Our starting design is a 91-residue minibinder against a transglycosylase SLT domain-containing protein from Bacteroidia. Its first helix supplies most of the interface, mixing nonpolar and charged side chains, while the third adds packing and salt bridges and the second contributes little. Every structure and outcome here is a model's prediction, not an experimental result.

Here is the target: MIFENLIKENKTAFIAKVKEVAMYLGVKPEHLMFLMWFETAHTLDHRITNRIGATGLIQFMPATAKGLGTTTDALRQMSNVEQMEYVKKHLSFARGRYKDFVDLYCGIFWPAAVGKPDTYRITSDKVAMQNPLFDINRDRDIEKKEIRTALLKQIPREYKYLFE

And here is the starting binder, our first lead: SELARLYTELLTIYLKLREFKRMAEEFGNEELKEVVEEYVEKFERVMEALKSGSDEEKIRKIEEALDAAEEFAEEYGDSFEEVEELFLESQ

Predicted structure:
Amino acid sequence: MIFENLIKENKTAFIAKVKEVAMYLGVKPEHLMFLMWFETAHTLDHRITNRIGATGLIQFMPATAKGLGTTTDALRQMSNVEQMEYVKKHLSFARGRYKDFVDLYCGIFWPAAVGKPDTYRITSDKVAMQNPLFDINRDRDIEKKEIRTALLKQIPREYKYLFE
Amino acid sequence: SELARLYTELLTIYLKLREFKRMAEEFGNEELKEVVEEYVEKFERVMEALKSGSDEEKIRKIEEALDAAEEFAEEYGDSFEEVEELFLESQ
């Protein structure tokens, strides 16, 4: 499994659970591992909480955790294996509809973008044309293809073949 | 590297701020819309500034933005949690 050296506890059980969840969703387990690695700022630490309170393997916000029947505090107390049940629950709405790893990321980040073309405007903002982003978008609209470009840049070179 | 991890944290928080902006447009009030816009613009200025400078200068700029995000969460986190709940219920 990619990034398996970062798994600090329950390694065999966690890898098995990631494969089970990926099979259930109809996605590659390496894509799910990559996105959790990305969400946790390259740590795979299921207890990580960022500066705005996003917690765990897919950085659940407090309201998202509540809608899933848990809390960010409870997620931090869970094992990595247990937390995967909430990852599964969160992504179940589009089970079988994730076309690629970018769609899977949209399931985490912006569910309305799942299944949309790369030209889909994920964050529409009428004033976006006045505040350029880096090299992603001059009009401040974030298109799905710009998410693809940003994620592709994050993939370690030795793993890029898994995302072709 | 430390810079790569910090940049990833900056990017993921920026995307969450953009989500908050959209939610606030539908379910927020004028104060919440104005404040999230201010923080989105702050992050965009930092991301533009990262196109140049030493790694040490970039790390400092990212850390300043992350400190601002913590301040945002301390002051407006409960208000945005309520807005997020309304958004999720509307789906």
């Amino acid at each position: 499994m990619i990034f398996e050296n970062l798994i600090k506890e329950n390694k065999t059980a966690f890898i098995a659970k990631v494969k089970e969840v990926a099979m259930y969703l109809g996605v590659k387990p390496e894509h799910l591992m990559f996105l959790m690695w990305f969400e946790t700022a390259h740590t795979l630490d299921h207890r990580i909480t960022n500066r705005i309170g996003a917690t765990g393997l897919i950085q659940f916000m407090p309201a998202t955790a509540k809608g899933l029947g848990t809390t960010t505090d409870a997620l931090r107390q869970m094992s990595n294996v247990e937390q995967m049940e909430y990852v599964k629950k969160h992504l179940s709405f589009a089970r079988g509809r994730y076309k690629d790893f970018v769609d899977l990321y949209c399931g985490i980040f912006w569910p309305a973008a799942v299944g949309k073309p790369d030209t889909y405007r994920i964050t529409s903002d009428k004033v976006a044309m006045q505040n350029p982003l880096f090299d992603i978008n001059r009009d401040r609209d974030i298109e799905k293809k710009e998410i693809r470009t940003a994620l592709l840049k994050q993939i370690p070179r030795e793993y890029k073949y898994l995302f072709e | 590297s430390e810079l790569a991890r910090l940049y990833t944290e900056l990017l993921t928080i920026y995307l969450k701020l953009r989500e908050f902006k959209r939610m606030a447009e539908e379910f927020g009030n004028e104060e919440l819309k104005e404040v999230v816009e201010e923080y989105v613009e702050k992050f965009e200025r930092v991301m533009e500034a990262l196109k140049s400078g030493s790694d040490e200068e970039k790390i400092r700029k990212i850390e300043e933005a992350l400190d601002a995000a913590e301040e945002f969460a301390e002051e407006y986190g409960d208000s945005f949690e309520e807005v997020e709940e309304l958004f999720l219920e509307s789906q």

## Round 1: position 15

We begin with leucine 15 to lysine, and the predicted interaction suffers badly. Leu15, in the first helix, rests on the target's Phe109 and Ile147. Lysine keeps Phe109 and forms a salt bridge with target Glu39, but Ile147 is lost and the binder shifts. The bridge seems poor compensation for nonpolar packing.

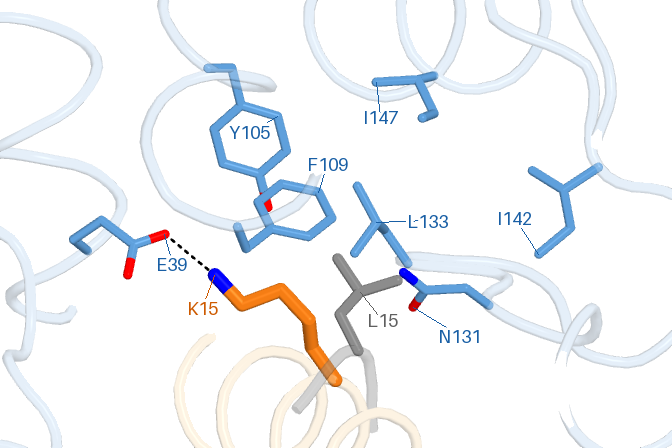
Leucine 15 to lysine near target Glu39, Phe109 and Ile147, with the old side chain gray, the new orange and the target blue. Only one of the repeated predictions is pictured each time, with dashes for its possible hydrogen bonds; the text goes by what most predictions agree on, which may be fewer bonds.

## Round 2: positions 15 and 88

Next come leucine 15 to glutamine and leucine 88 to lysine, which the model places far below the current lead. Gln15 also gives up target Ile147, and the binder shifts again. On the third helix, Lys88 keeps target Ala63 and adds Thr64. We cannot separate the edits, but both rounds suggest that position 15 dislikes polar side chains.

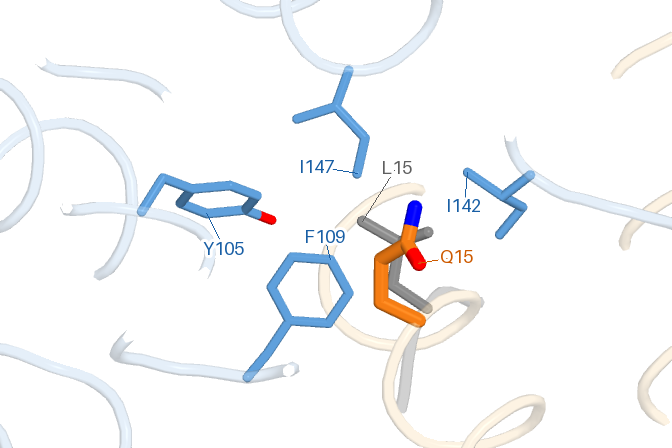
Leucine 15 to glutamine beside target Phe109 and Ile147.

## Round 3: position 40

Per the model, valine 40 to leucine probably lowers affinity. Neither side chain, on the second helix, holds a steady contact with the target. Extra bulk might disturb the binder's own packing, but the contacts offer no clear explanation.

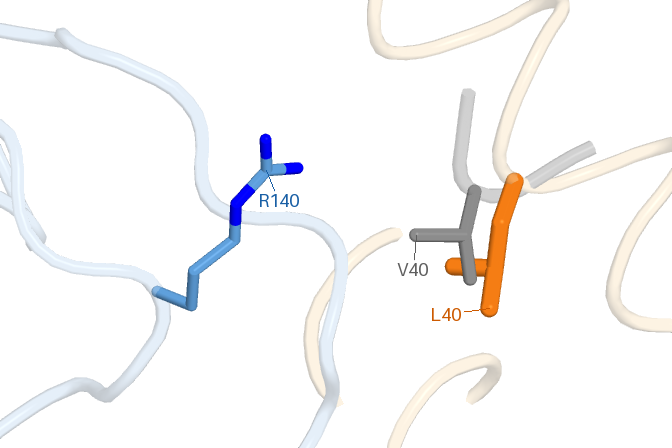
Valine 40 to leucine, with target Arg140.

## Round 4: positions 16 and 67

A binder carrying lysine 16 to glutamate and aspartate 67 to glutamate is predicted to greatly underperform the current lead. Lys16 lay against target Ile52 and Met61, while Asp67 paired with target Arg51. The model cannot place this variant reliably, so its contacts are unknown. Charge reversal is the more drastic edit, but either could be responsible.

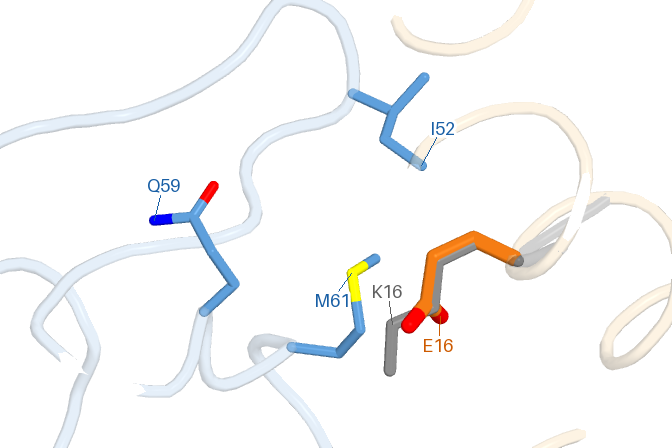
Lysine 16 to glutamate, overlaid on the earlier pose, near target Ile52, Gln59 and Met61.

## Round 5: position 22

Arginine 22 to methionine appears to improve predicted binding. Arg22, far along the first helix, leans on target Trp110. Methionine keeps that contact and also reaches target Ile122. A flexible, uncharged chain plausibly suits these two nonpolar partners better. This variant becomes the current lead.

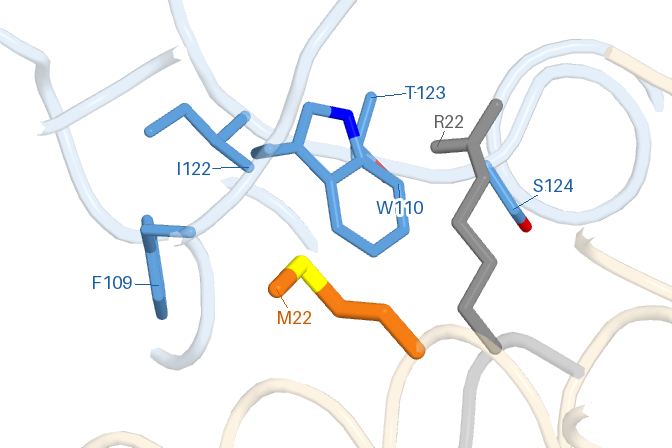
Arginine 22 to methionine beside target Trp110 and Ile122.

## Round 6: positions 81 and 84

With glutamate 81 to leucine and glutamate 84 to leucine, we have a weaker predicted binder. Both third-helix glutamates touched target Ala63. Leu81 moves to target Pro62, while Leu84 keeps Ala63 and adds Met61. So extra nonpolar contact does not guarantee a gain, and we cannot tell which edit is costly.

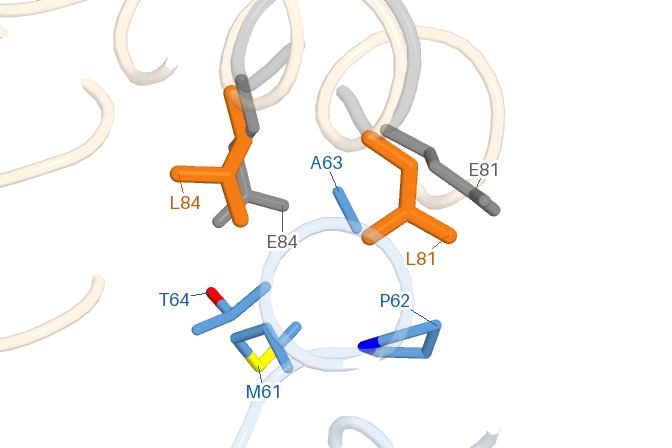
Glutamate 81 to leucine and glutamate 84 to leucine, near target Met61, Pro62 and Ala63.

## Round 7: position 12

With threonine 12 to glutamine, the modelled interaction suffers greatly. Thr12 sits against target Phe38. Glutamine touches both Phe38 and Glu39 and hydrogen-bonds to their backbone, but the binder's Arg5 loses target His42. Perhaps the longer chain props the helix away from the surface.

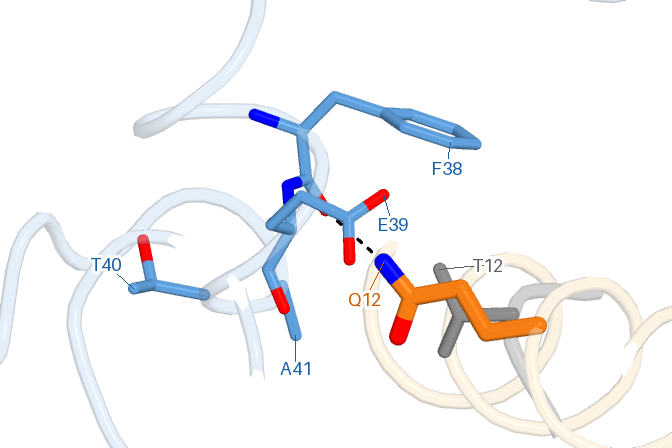
Threonine 12 to glutamine beside target Phe38 and Glu39.

## Round 8: position 13

The prediction puts isoleucine 13 to valine about level with the current lead. The shorter chain keeps target Ile52 and lets go of Asn50, while elsewhere the binder's Glu41 pairs with target Arg140. The Asn50 contact looks dispensable, but with no clear gain we keep isoleucine.

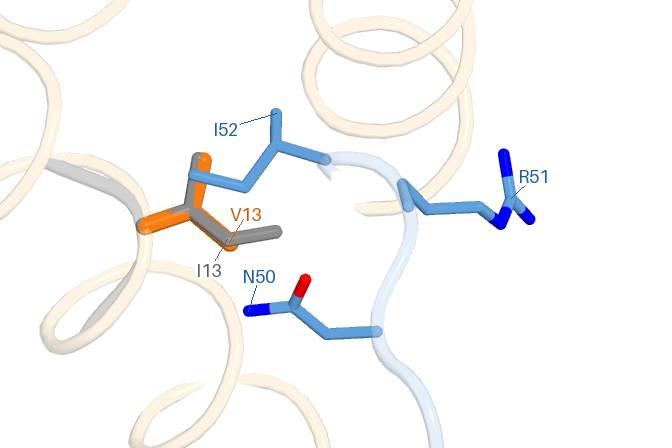
Isoleucine 13 to valine near target Asn50 and Ile52.

## Round 9: position 11

Leucine 11 to phenylalanine probably reduces affinity, according to the model. Both side chains meet target Phe38, but with the ring in place, the binder's Thr8, one helical turn away, loses target Ala41. The added bulk may spoil a close fit.

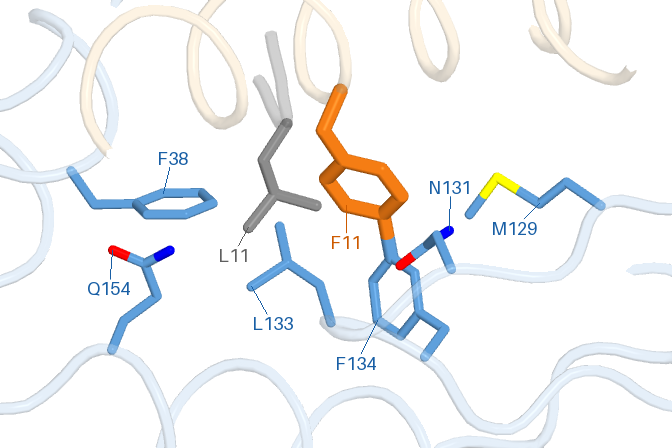
Leucine 11 to phenylalanine near target Phe38, Phe134 and Gln154.

## Round 10: position 9

The binder with glutamate 9 to glutamine falls far short of the current lead in predicted binding. Glu9 only grazes target Ala41, Asn50 and Arg51, yet without it the model finds no dependable placement. Its negative charge may complement Arg51, though such faint contacts hardly explain so large a drop.

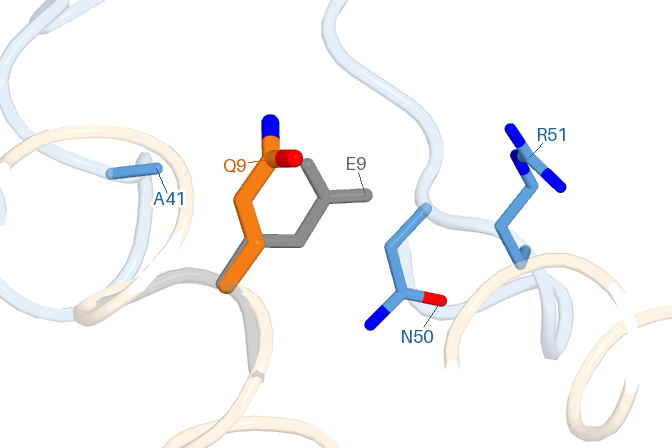
Glutamate 9 to glutamine, overlaid on the earlier pose, near target Ala41, Asn50 and Arg51.

## Round 11: position 4

Alanine 4 to leucine appears to impair modelled binding. Near the start of the first helix, alanine just brushes target His42, whereas leucine presses against it. Elsewhere, binder Glu19 loses target Phe109, and binder Glu44 loses its salt bridge to target Arg140. The new contact may nudge the binder out of position.

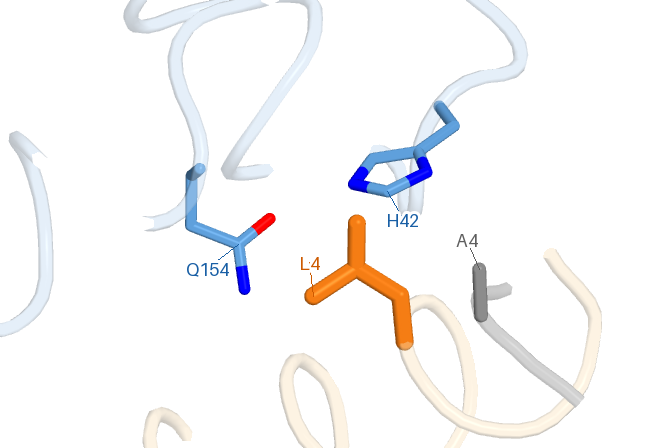
Alanine 4 to leucine near target His42 and Gln154.

## Round 12: position 8

Threonine 8 to isoleucine gives a much weaker predicted binder. Thr8 nestles against target Phe38, Ala41 and His42, and hydrogen-bonds to His42 and Gln154. Isoleucine retains packing with Phe38 and His42 but loses Ala41 and the hydrogen bonds. This site seems to need the small hydroxyl-bearing chain.

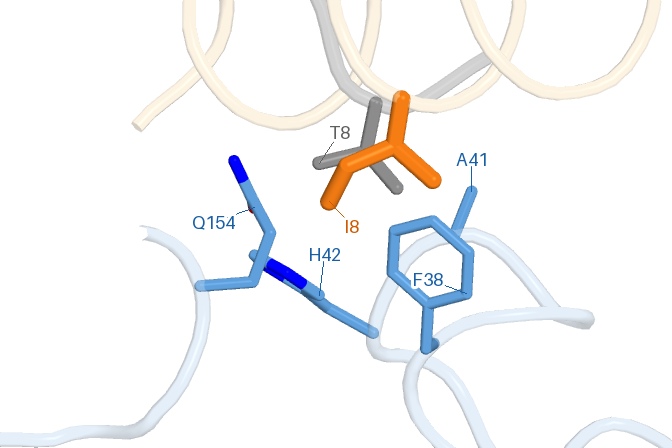
Threonine 8 to isoleucine among target Phe38, Ala41, His42 and Gln154.

## Round 13: position 66

The computed interaction suffers heavily with leucine 66 to tyrosine. On the third helix, Leu66 lies against target Arg51 and shares a backbone hydrogen bond with it. Tyrosine still touches Arg51, but that bond disappears, possibly because the ring alters the spacing.

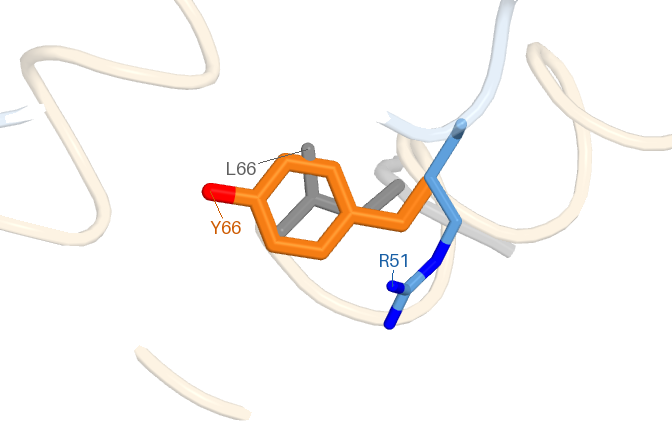
Leucine 66 to tyrosine beside target Arg51.

## Round 14: positions 26 and 81

The model places glutamate 26 to methionine with glutamate 81 to threonine above the current lead. Position 26 trades target Lys126 for Trp110 and Ser124, while position 81 stays on target Ala63. Binder Arg18 and Glu44 lose their bonds to target Arg140, but Arg18 pairs with target Glu146, and binder Glu25 and Phe87 reach target Ser124 and Pro111, respectively. More coverage around Trp110 is a plausible explanation, although neither edit is tested alone. Both carry forward.

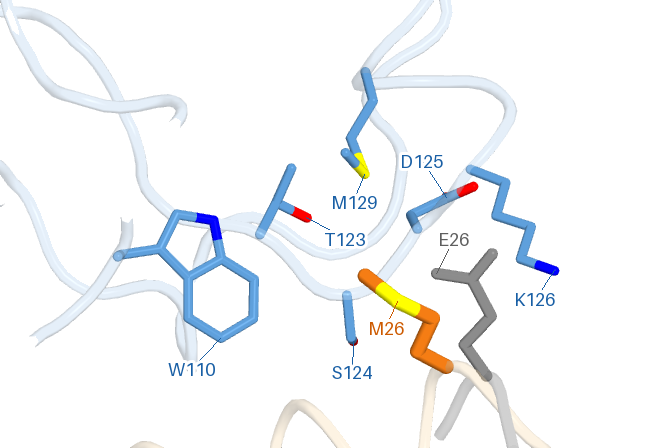
Glutamate 26 to methionine near target Trp110, Ser124 and Lys126.

## Round 15: position 19

Per the model, glutamate 19 to arginine probably boosts affinity. Both side chains lie on target Phe109 and Trp110, but arginine adds a hydrogen bond to the Phe109 backbone. It can donate such a bond where glutamate cannot, and positive charge generally suits aromatic faces. Binder Lys16 also gains target Ala54 and a salt bridge to Glu39. This becomes the current lead.

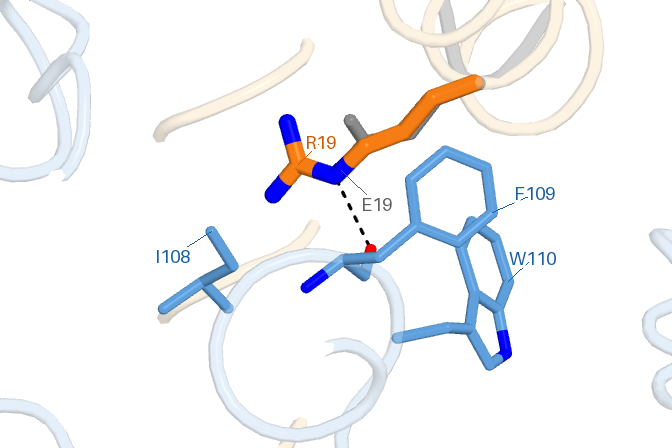
Glutamate 19 to arginine beside target Phe109 and Trp110.

## Round 16: position 4

A binder carrying alanine 4 to isoleucine roughly matches the current lead in predicted binding. Like alanine, and unlike the earlier leucine, isoleucine only skims target His42. Binder Leu11 loses its contact with target Gln154. Bulk here seems to offer no benefit, so alanine stays.

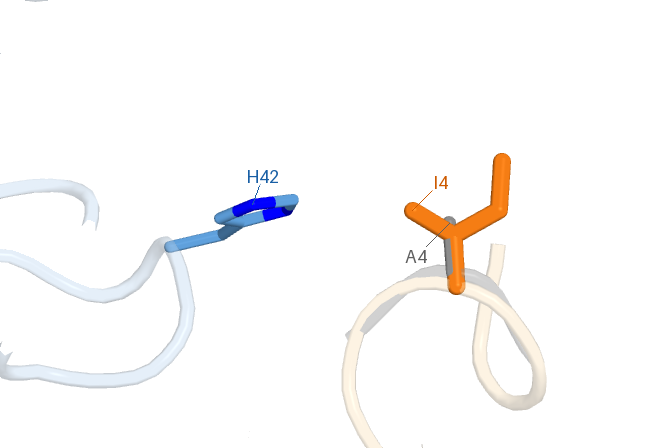
Alanine 4 to isoleucine near target His42.

## What the predictions favor

The best design comes from round 15 and combines glutamate 19 to arginine, arginine 22 to methionine, glutamate 26 to methionine and glutamate 81 to threonine. Its predicted binding is far better than the starting design's, and the model is confident in its interface.

Its sequence is: SELARLYTELLTIYLKLRRFKMMAEMFGNEELKEVVEEYVEKFERVMEALKSGSDEEKIRKIEEALDAAEEFAEEYGDSFTEVEELFLESQ

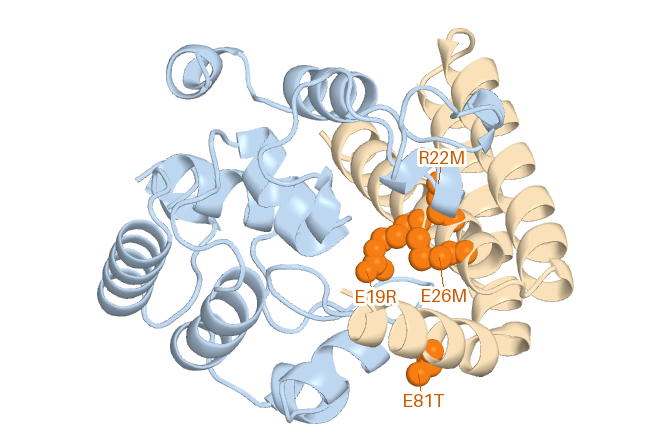
The final complex, with the target pale blue, the binder pale orange and the changed side chains as orange spheres.

So what does this target want? The predictions favor a first helix with compact threonines at 8 and 12 and leucine at 11 against target Phe38, with Thr8 supplying hydrogen bonds. Around target Phe109 and Trp110, they favor arginine at 19 and flexible, nonpolar methionine at 22 and, less certainly, 26. Position 15 prefers leucine to the polar chains tried, although it makes no steady contact in the final model.

The favored design also keeps Glu9, sets binder Lys16 and Arg18 opposite target Glu39 and Glu146, and holds target Arg51 with third-helix Leu66, Asp67 and Glu70. Positions 4 and 13 allow some variation. The predictions discourage extra bulk at 11, 12, 40 and 66, removing the hydroxyl at 8, and placing leucines at both 81 and 84.